A tyrosine sits in a loop of the bacterial secretory antigen SsaA, with a glycine on one side and a second tyrosine on the other. Its broad ring is a landmark of the site explored here with a 75-residue minibinder. Every structure and every effect on binding below comes from computational prediction, and none is measured.

The SsaA target, possibly a single domain of the protein: MTTTAAPSSNGRSISNGYASGSNLYTSGQCTYYVFDRVGGKIGSTWGNASNWANAAASSGYTVNNTPKVGAIMQTTQGYYGHVAYVEGVNSNGSVRVSEMNYGHGAGVVTSRTISANQAGSYNFIH

The starting binder: SSARERRIFSRKYRRLLRKYRRLRAVAAAGDAAAQAKLREMAPMLAYLKKSLRTGNYDEDANEGRFNAHFRRLVA

Co-folded model of the target and the binder:
Amino acid sequence: MTTTAAPSSNGRSISNGYASGSNLYTSGQCTYYVFDRVGGKIGSTWGNASNWANAAASSGYTVNNTPKVGAIMQTTQGYYGHVAYVEGVNSNGSVRVSEMNYGHGAGVVTSRTISANQAGSYNFIH
Amino acid sequence: SSARERRIFSRKYRRLLRKYRRLRAVAAAGDAAAQAKLREMAPMLAYLKKSLRTGNYDEDANEGRFNAHFRRLVA
């Protein structure tokens, strides 16, 4: 059994961060949606979603492969990468996320369930 | 299909690469705008080339944004 400890009390976290101000991400994009969804408690200048894991780690946030309600699911797949908000984690380890501009057009919010196996291939920003 | 996607990506890659090559002489002469545009083009060229090399033509979650960016770079 592998135990991953990423204590938010030793650094920055979404739950205890300062709102960083206005949403500077491009309206209609996944980054815009997720910034808004987390109440602006992350950096407003982290760039494309593909850079968010690195930017978050550099800013003192915990980044790991463990999903948690309220975390940001992040991937570098695709040209810009992608981010989604974790709405729930099921008892079987699957992850329900909400996201914008994922296959349905800019500004369109949709949800999907990520299998437990697939969840391990994503970064989660806490 | 994979064959259709390869054709689309190949066309974009070739068009972007052609523009890149035209700008290299202008940038080498010291034109700052050309130098900046080449820096912006390089990651997109790398992405397109990697997709063509691997055959992995994933749906870009920001497809409309990518196409607008591409059109701006090749204009």

Each mutant is compared with the parent sequence, meaning the best design so far. At the outset, that sequence has no reliable placement on the target.

## P43R

Is the predicted effect of P43R on affinity positive, negative, or null? This proline in the binder's second helix has no established contacts yet.

Null. Arginine leaves the binder just as unsettled, so the proline stays.

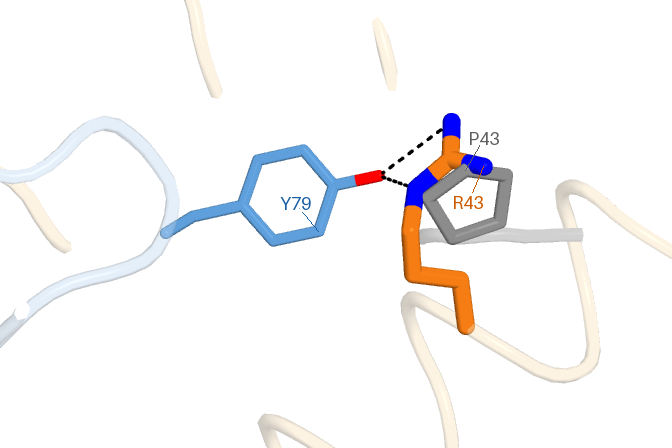
P43R near the target's Y79, with the old side chain gray, the new one orange and target residues blue. Dashes in these pictures mark polar contacts in a single prediction; a bond that most other predictions lack is treated as absent in the text.

## D60R and F66Y

Do D60R, in a binder loop, and F66Y, in the third helix, cost us any predicted binding? Neither old residue has a known partner.

No, they bring a large gain, and this mutant becomes the parent sequence. The binder now docks convincingly. R60 lies against the target's Y102 and forms a backbone-to-backbone hydrogen bond with G103, while Y66 rests on the target's Y79. Because the swaps arrive together, neither can claim the credit alone.

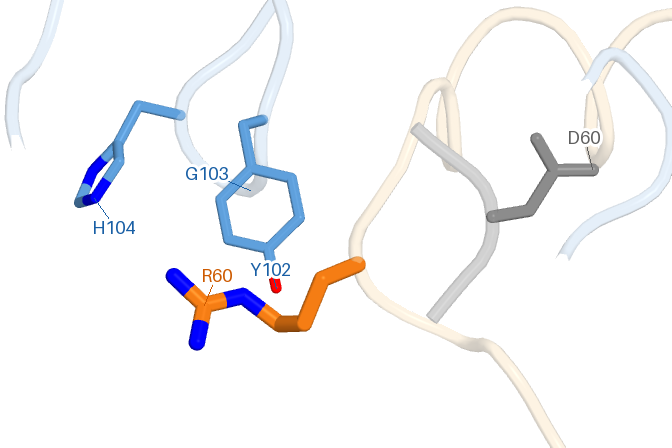
D60R beside the target's Y102, G103 and H104.

## R60Y

Quick check on R60Y: predicted gain, loss, or wash? The arginine holds the target's Y102 and G103.

A large loss, with no dependable pose left. A rigid ring may not fit where the flexible arginine does.

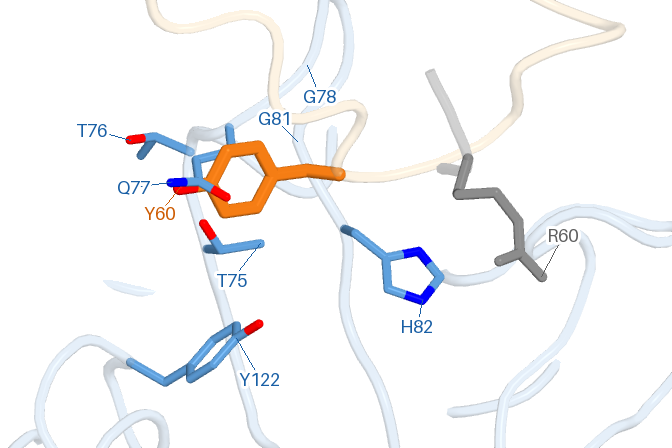
R60Y with target residues including Q77, G78, H82 and Y122.

## N56S

Does N56S raise, lower, or preserve modelled affinity? This loop asparagine only grazes the target's Q77.

It lowers it. Serine grazes Q77 too, and the binder's R65 gains a hydrogen bond to the target's N48. These contacts don't explain the drop.

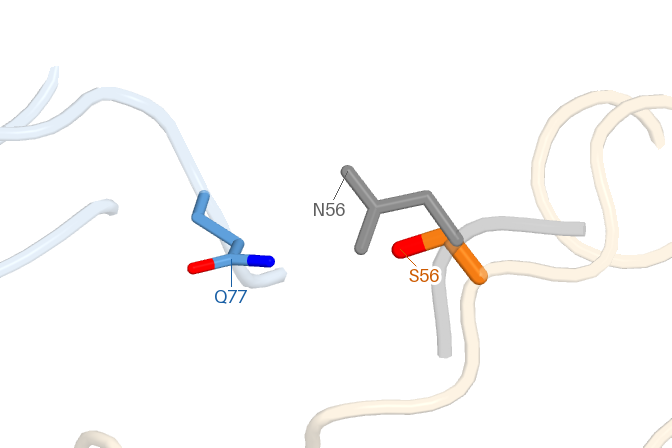
N56S beside the target's Q77.

## A61F and R65Q

Is there a predicted price for A61F together with R65Q? The loop alanine nestles against the target's H82 and Y102, and the arginine, in the third helix, leans on Q29 and Y80.

Yes, binding weakens. F61 additionally reaches the target's Q77, and Q65 adds a hydrogen bond to Q29, but the binder shifts. Its N62 gives up hydrogen bonds to the backbones of the target's G81 and N101, moving to G78 and Y79. The bulky phenylalanine may be displacing the loop, though either swap could be responsible.

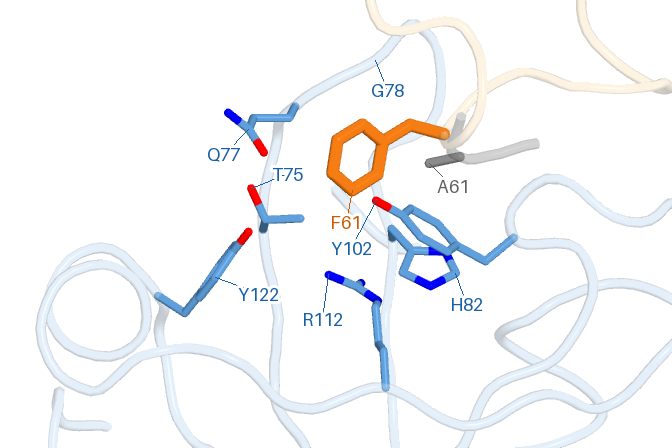
A61F among target residues including Q77, H82 and Y102.

## Y47L and Y66I

Gain, loss, or wash in the prediction for Y47L with Y66I? Y47, in the second helix, covers the target's G78 and Y79, while Y66 also touches Y79.

A large loss, and the binder no longer settles into place. Two rings around the target's Y79 go at once, so this mutant alone cannot tell us which matters.

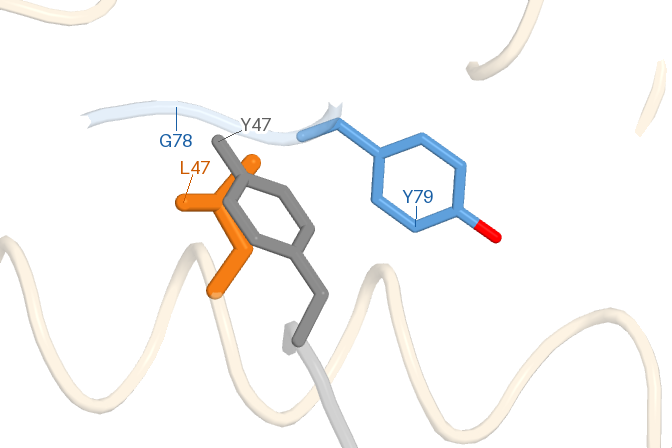
Y47L beside the target's G78 and Y79.

## P43W

Is P43W positive, negative, or null for computed affinity? In the docked parent sequence, the proline just brushes the target's Y79.

Strongly negative, with no trustworthy pose. There is probably too little room for tryptophan at this edge of the interface.

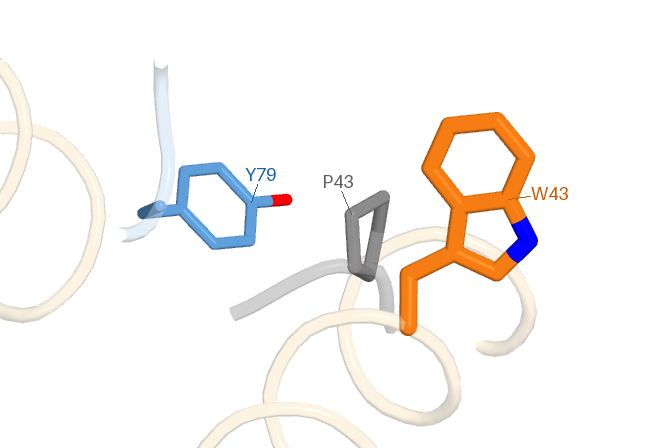
P43W beside the target's Y79.

## R65K

Does R65K cost anything in predicted binding? The arginine lies against the target's Q29 and Y80.

Yes, a great deal. Lysine keeps the contact with Y80 but loses Q29. Since both side chains are positive, the shape and hydrogen-bonding ability of the tip seem to count here.

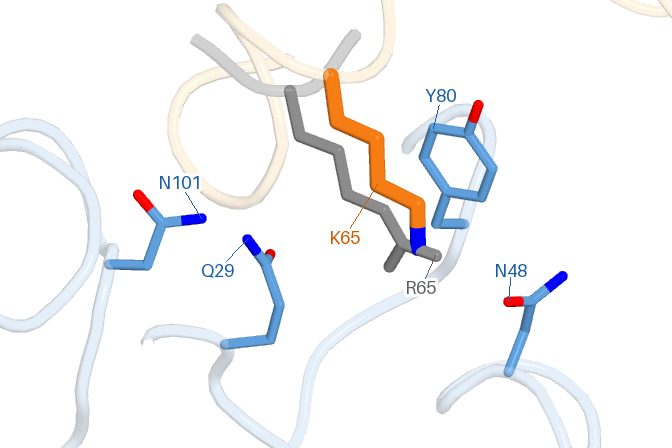
R65K with the target's Q29, N48, Y80 and N101.

## D58L

How does the prediction go for D58L: gain, loss, or wash? This loop aspartate lightly touches the target's Q77 and G78.

A large loss. Leucine presses against the target's Q77 and Y102, and the binder's R65 picks up a hydrogen bond to the target's N48, yet the extra contact doesn't pay. Aspartate may help shape the binder's loop in a way that a greasy side chain cannot.

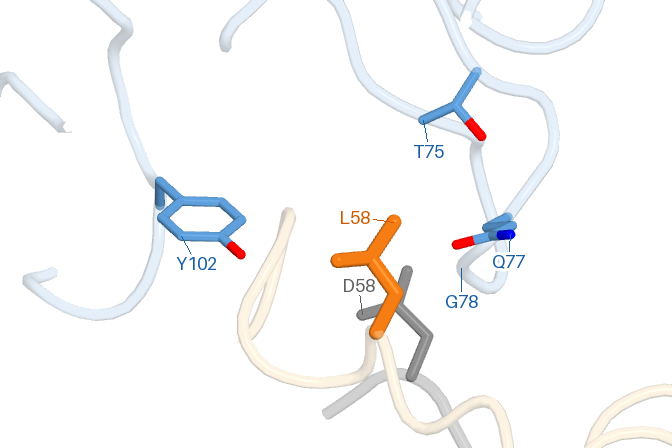
D58L with the target's T75, Q77, G78 and Y102.

## N62W

Is the modelled effect of N62W positive, negative, or null? This loop asparagine sits against the target's Y80 and hydrogen-bonds to the G81 backbone and to N101, including a backbone-to-backbone link.

Strongly negative, and the docking becomes unreliable. Tryptophan is probably too large for this polar niche and cannot reproduce the amide's bonding.

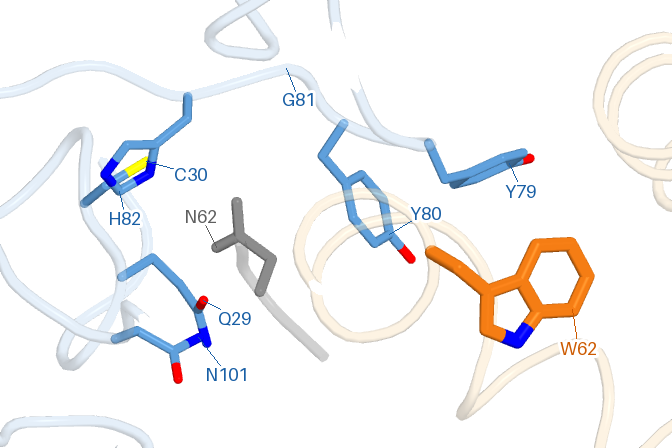
N62W among target residues including Q29, Y80, G81 and N101.

## R60A

Do we give up predicted binding with R60A? The arginine rests on the target's Y102, with its backbone bonded to G103.

Yes, though less than with tyrosine. Alanine preserves both contacts, but the binder's N62 again trades the backbones of the target's G81 and N101 for G78 and Y79. Arginine's long side chain may help hold the loop in register.

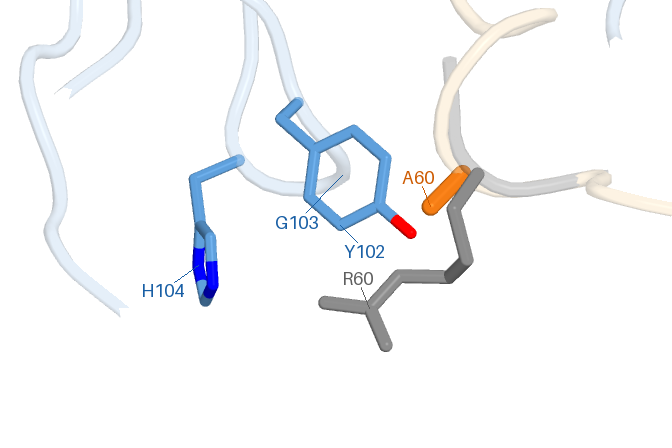
R60A beside the target's Y102, G103 and H104.

## A61T

Quick check on A61T: is a gain, a loss, or a wash expected? The alanine's methyl group tucks against the target's H82 and Y102.

A loss. Threonine touches the same residues, so the contacts offer no explanation. Its branched, polar side chain may simply suit the space less well.

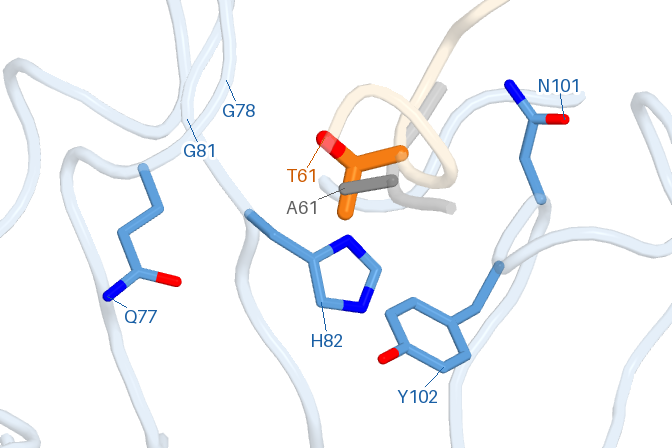
A61T among target residues including G81, H82 and Y102.

## M44W

Does M44W move predicted affinity up, down, or nowhere? This methionine in the second helix lies on the target's Y79.

Far down, leaving no credible pose. Methionine can bend around a ring, whereas rigid tryptophan likely crowds it.

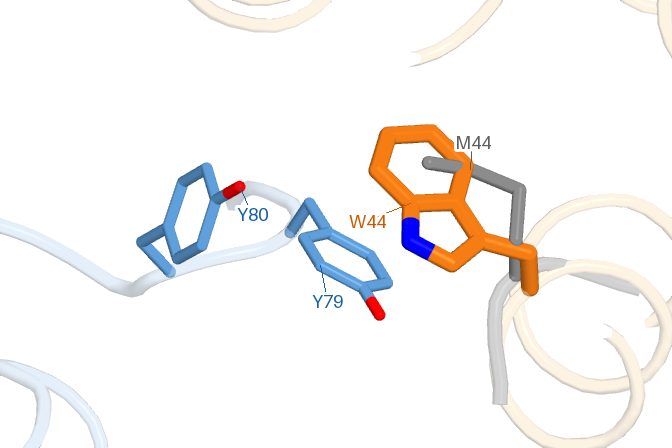
M44W beside the target's Y79 and Y80.

## Y66I

Does Y66I on its own cost any modelled binding? The binder's tyrosine contacts the target's Y79.

No, it gains binding, and this mutant becomes the parent sequence. Isoleucine touches both Y79 and Y80, and the binder's P43 now sits firmly against Y79. A compact hydrophobic side chain seems to let the helices fit more closely around the target's rings. This also points to Y47L as the likely problem in the earlier pairing.

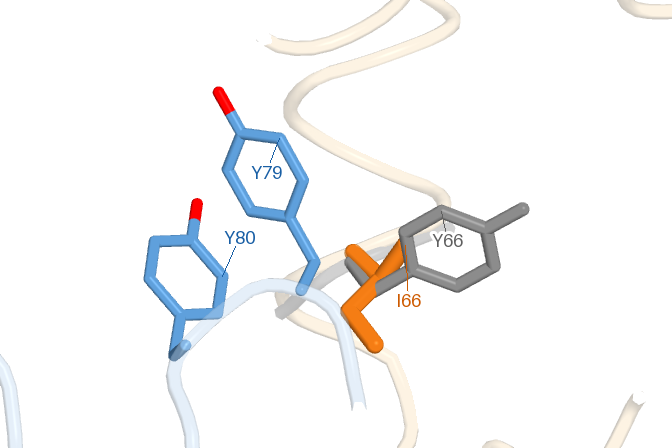
Y66I beside the target's Y79 and Y80.

## A61N

Gain, loss, or wash for A61N, as predicted? The alanine is still against the target's H82 and Y102.

A large loss. Asparagine hydrogen-bonds to H82 but gives up the snug contact with both rings, and the binder's N62 loses its bonds to the backbones of the target's G81 and N101. Like the other replacements here, it is probably too big.

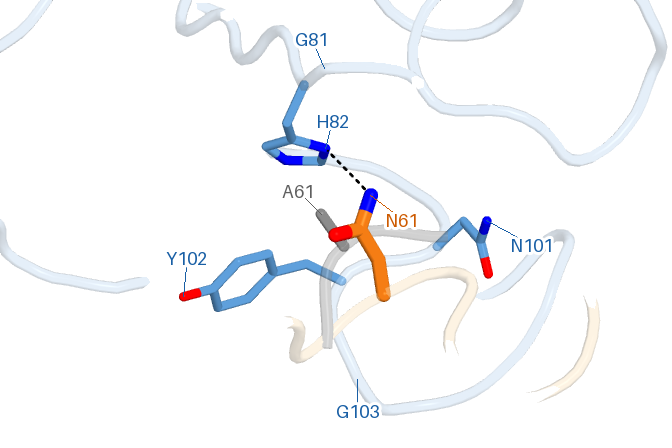
A61N among target residues including H82, N101 and Y102.

## R65E

Is the charge reversal R65E positive, negative, or null for predicted affinity? In the current parent sequence, the arginine touches only the target's Y80.

Positive, and this mutant takes over as the parent sequence. Glutamate lies against the target's Q29 and hydrogen-bonds to both Q29 and N101. The binder's N62 also bonds to Q29, while releasing the target's G81 backbone. A carboxylate is a good acceptor for the target's amide groups, which likely explains the gain.

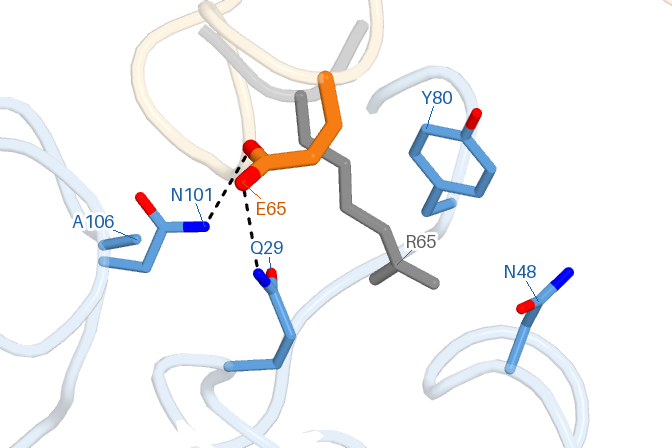
R65E with target residues including Q29, Y80 and N101.

## D58T

Does D58T cost us anything in expected binding? The aspartate's backbone now hydrogen-bonds to the target's Q77.

Yes, a great deal. Threonine loses that bond and merely skims the target's Y102, while the binder's R60 loses a hydrogen bond it had been making to Y102. As with leucine, the result suggests that aspartate supports the loop's shape.

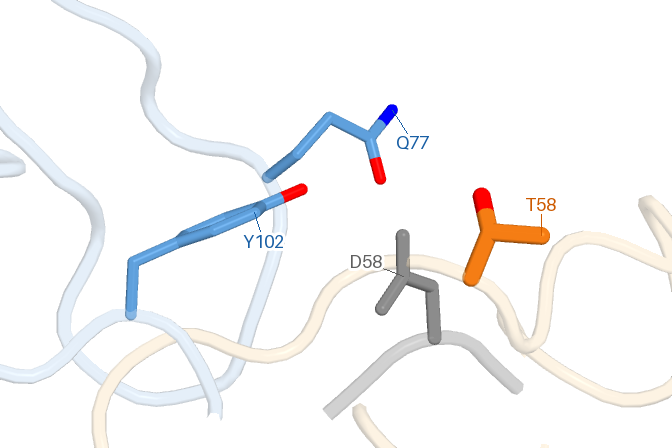
D58T with the target's Q77 and Y102.

## What SsaA wants from a binder

The best design is the R65E mutant, which differs from the start by D60R, R65E and F66I. It docks with confidence and is predicted to bind far better than the starting sequence.

Its sequence: SSARERRIFSRKYRRLLRKYRRLRAVAAAGDAAAQAKLREMAPMLAYLKKSLRTGNYDERANEGEINAHFRRLVA

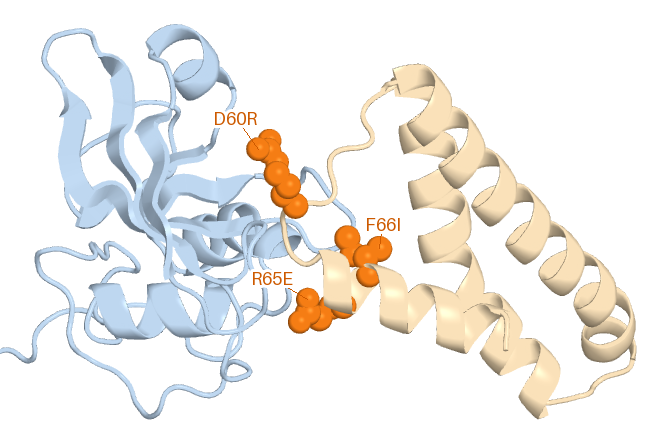
The whole final complex, with the target pale blue, the binder pale orange and the side chains changed from the start as orange spheres.

The predictions favor a close-fitting collar around the target's Y79, formed by the binder's P43, M44, Y47, I66 and H69. Position 47 appears to need its aromatic ring, which also covers the target's G78. Position 66 does better with isoleucine than tyrosine, reaching the target's Y80 as well.

In the binder's loop, they favor aspartate at 58 by the target's Q77, arginine at 60 along Y102 and G103, and a small alanine at 61 against H82 and Y102. N56 is also worth keeping over serine, for unclear reasons. The target's Q29 and N101 are best met by hydrogen-bonding partners, with asparagine at binder position 62 and glutamate at 65.

The predictions argue against tryptophan at binder positions 43, 44 and 62, tyrosine at 60, lysine at 65, and enlarging A61 or replacing D58. An added contact is a poor trade when it disturbs the loop's existing fit.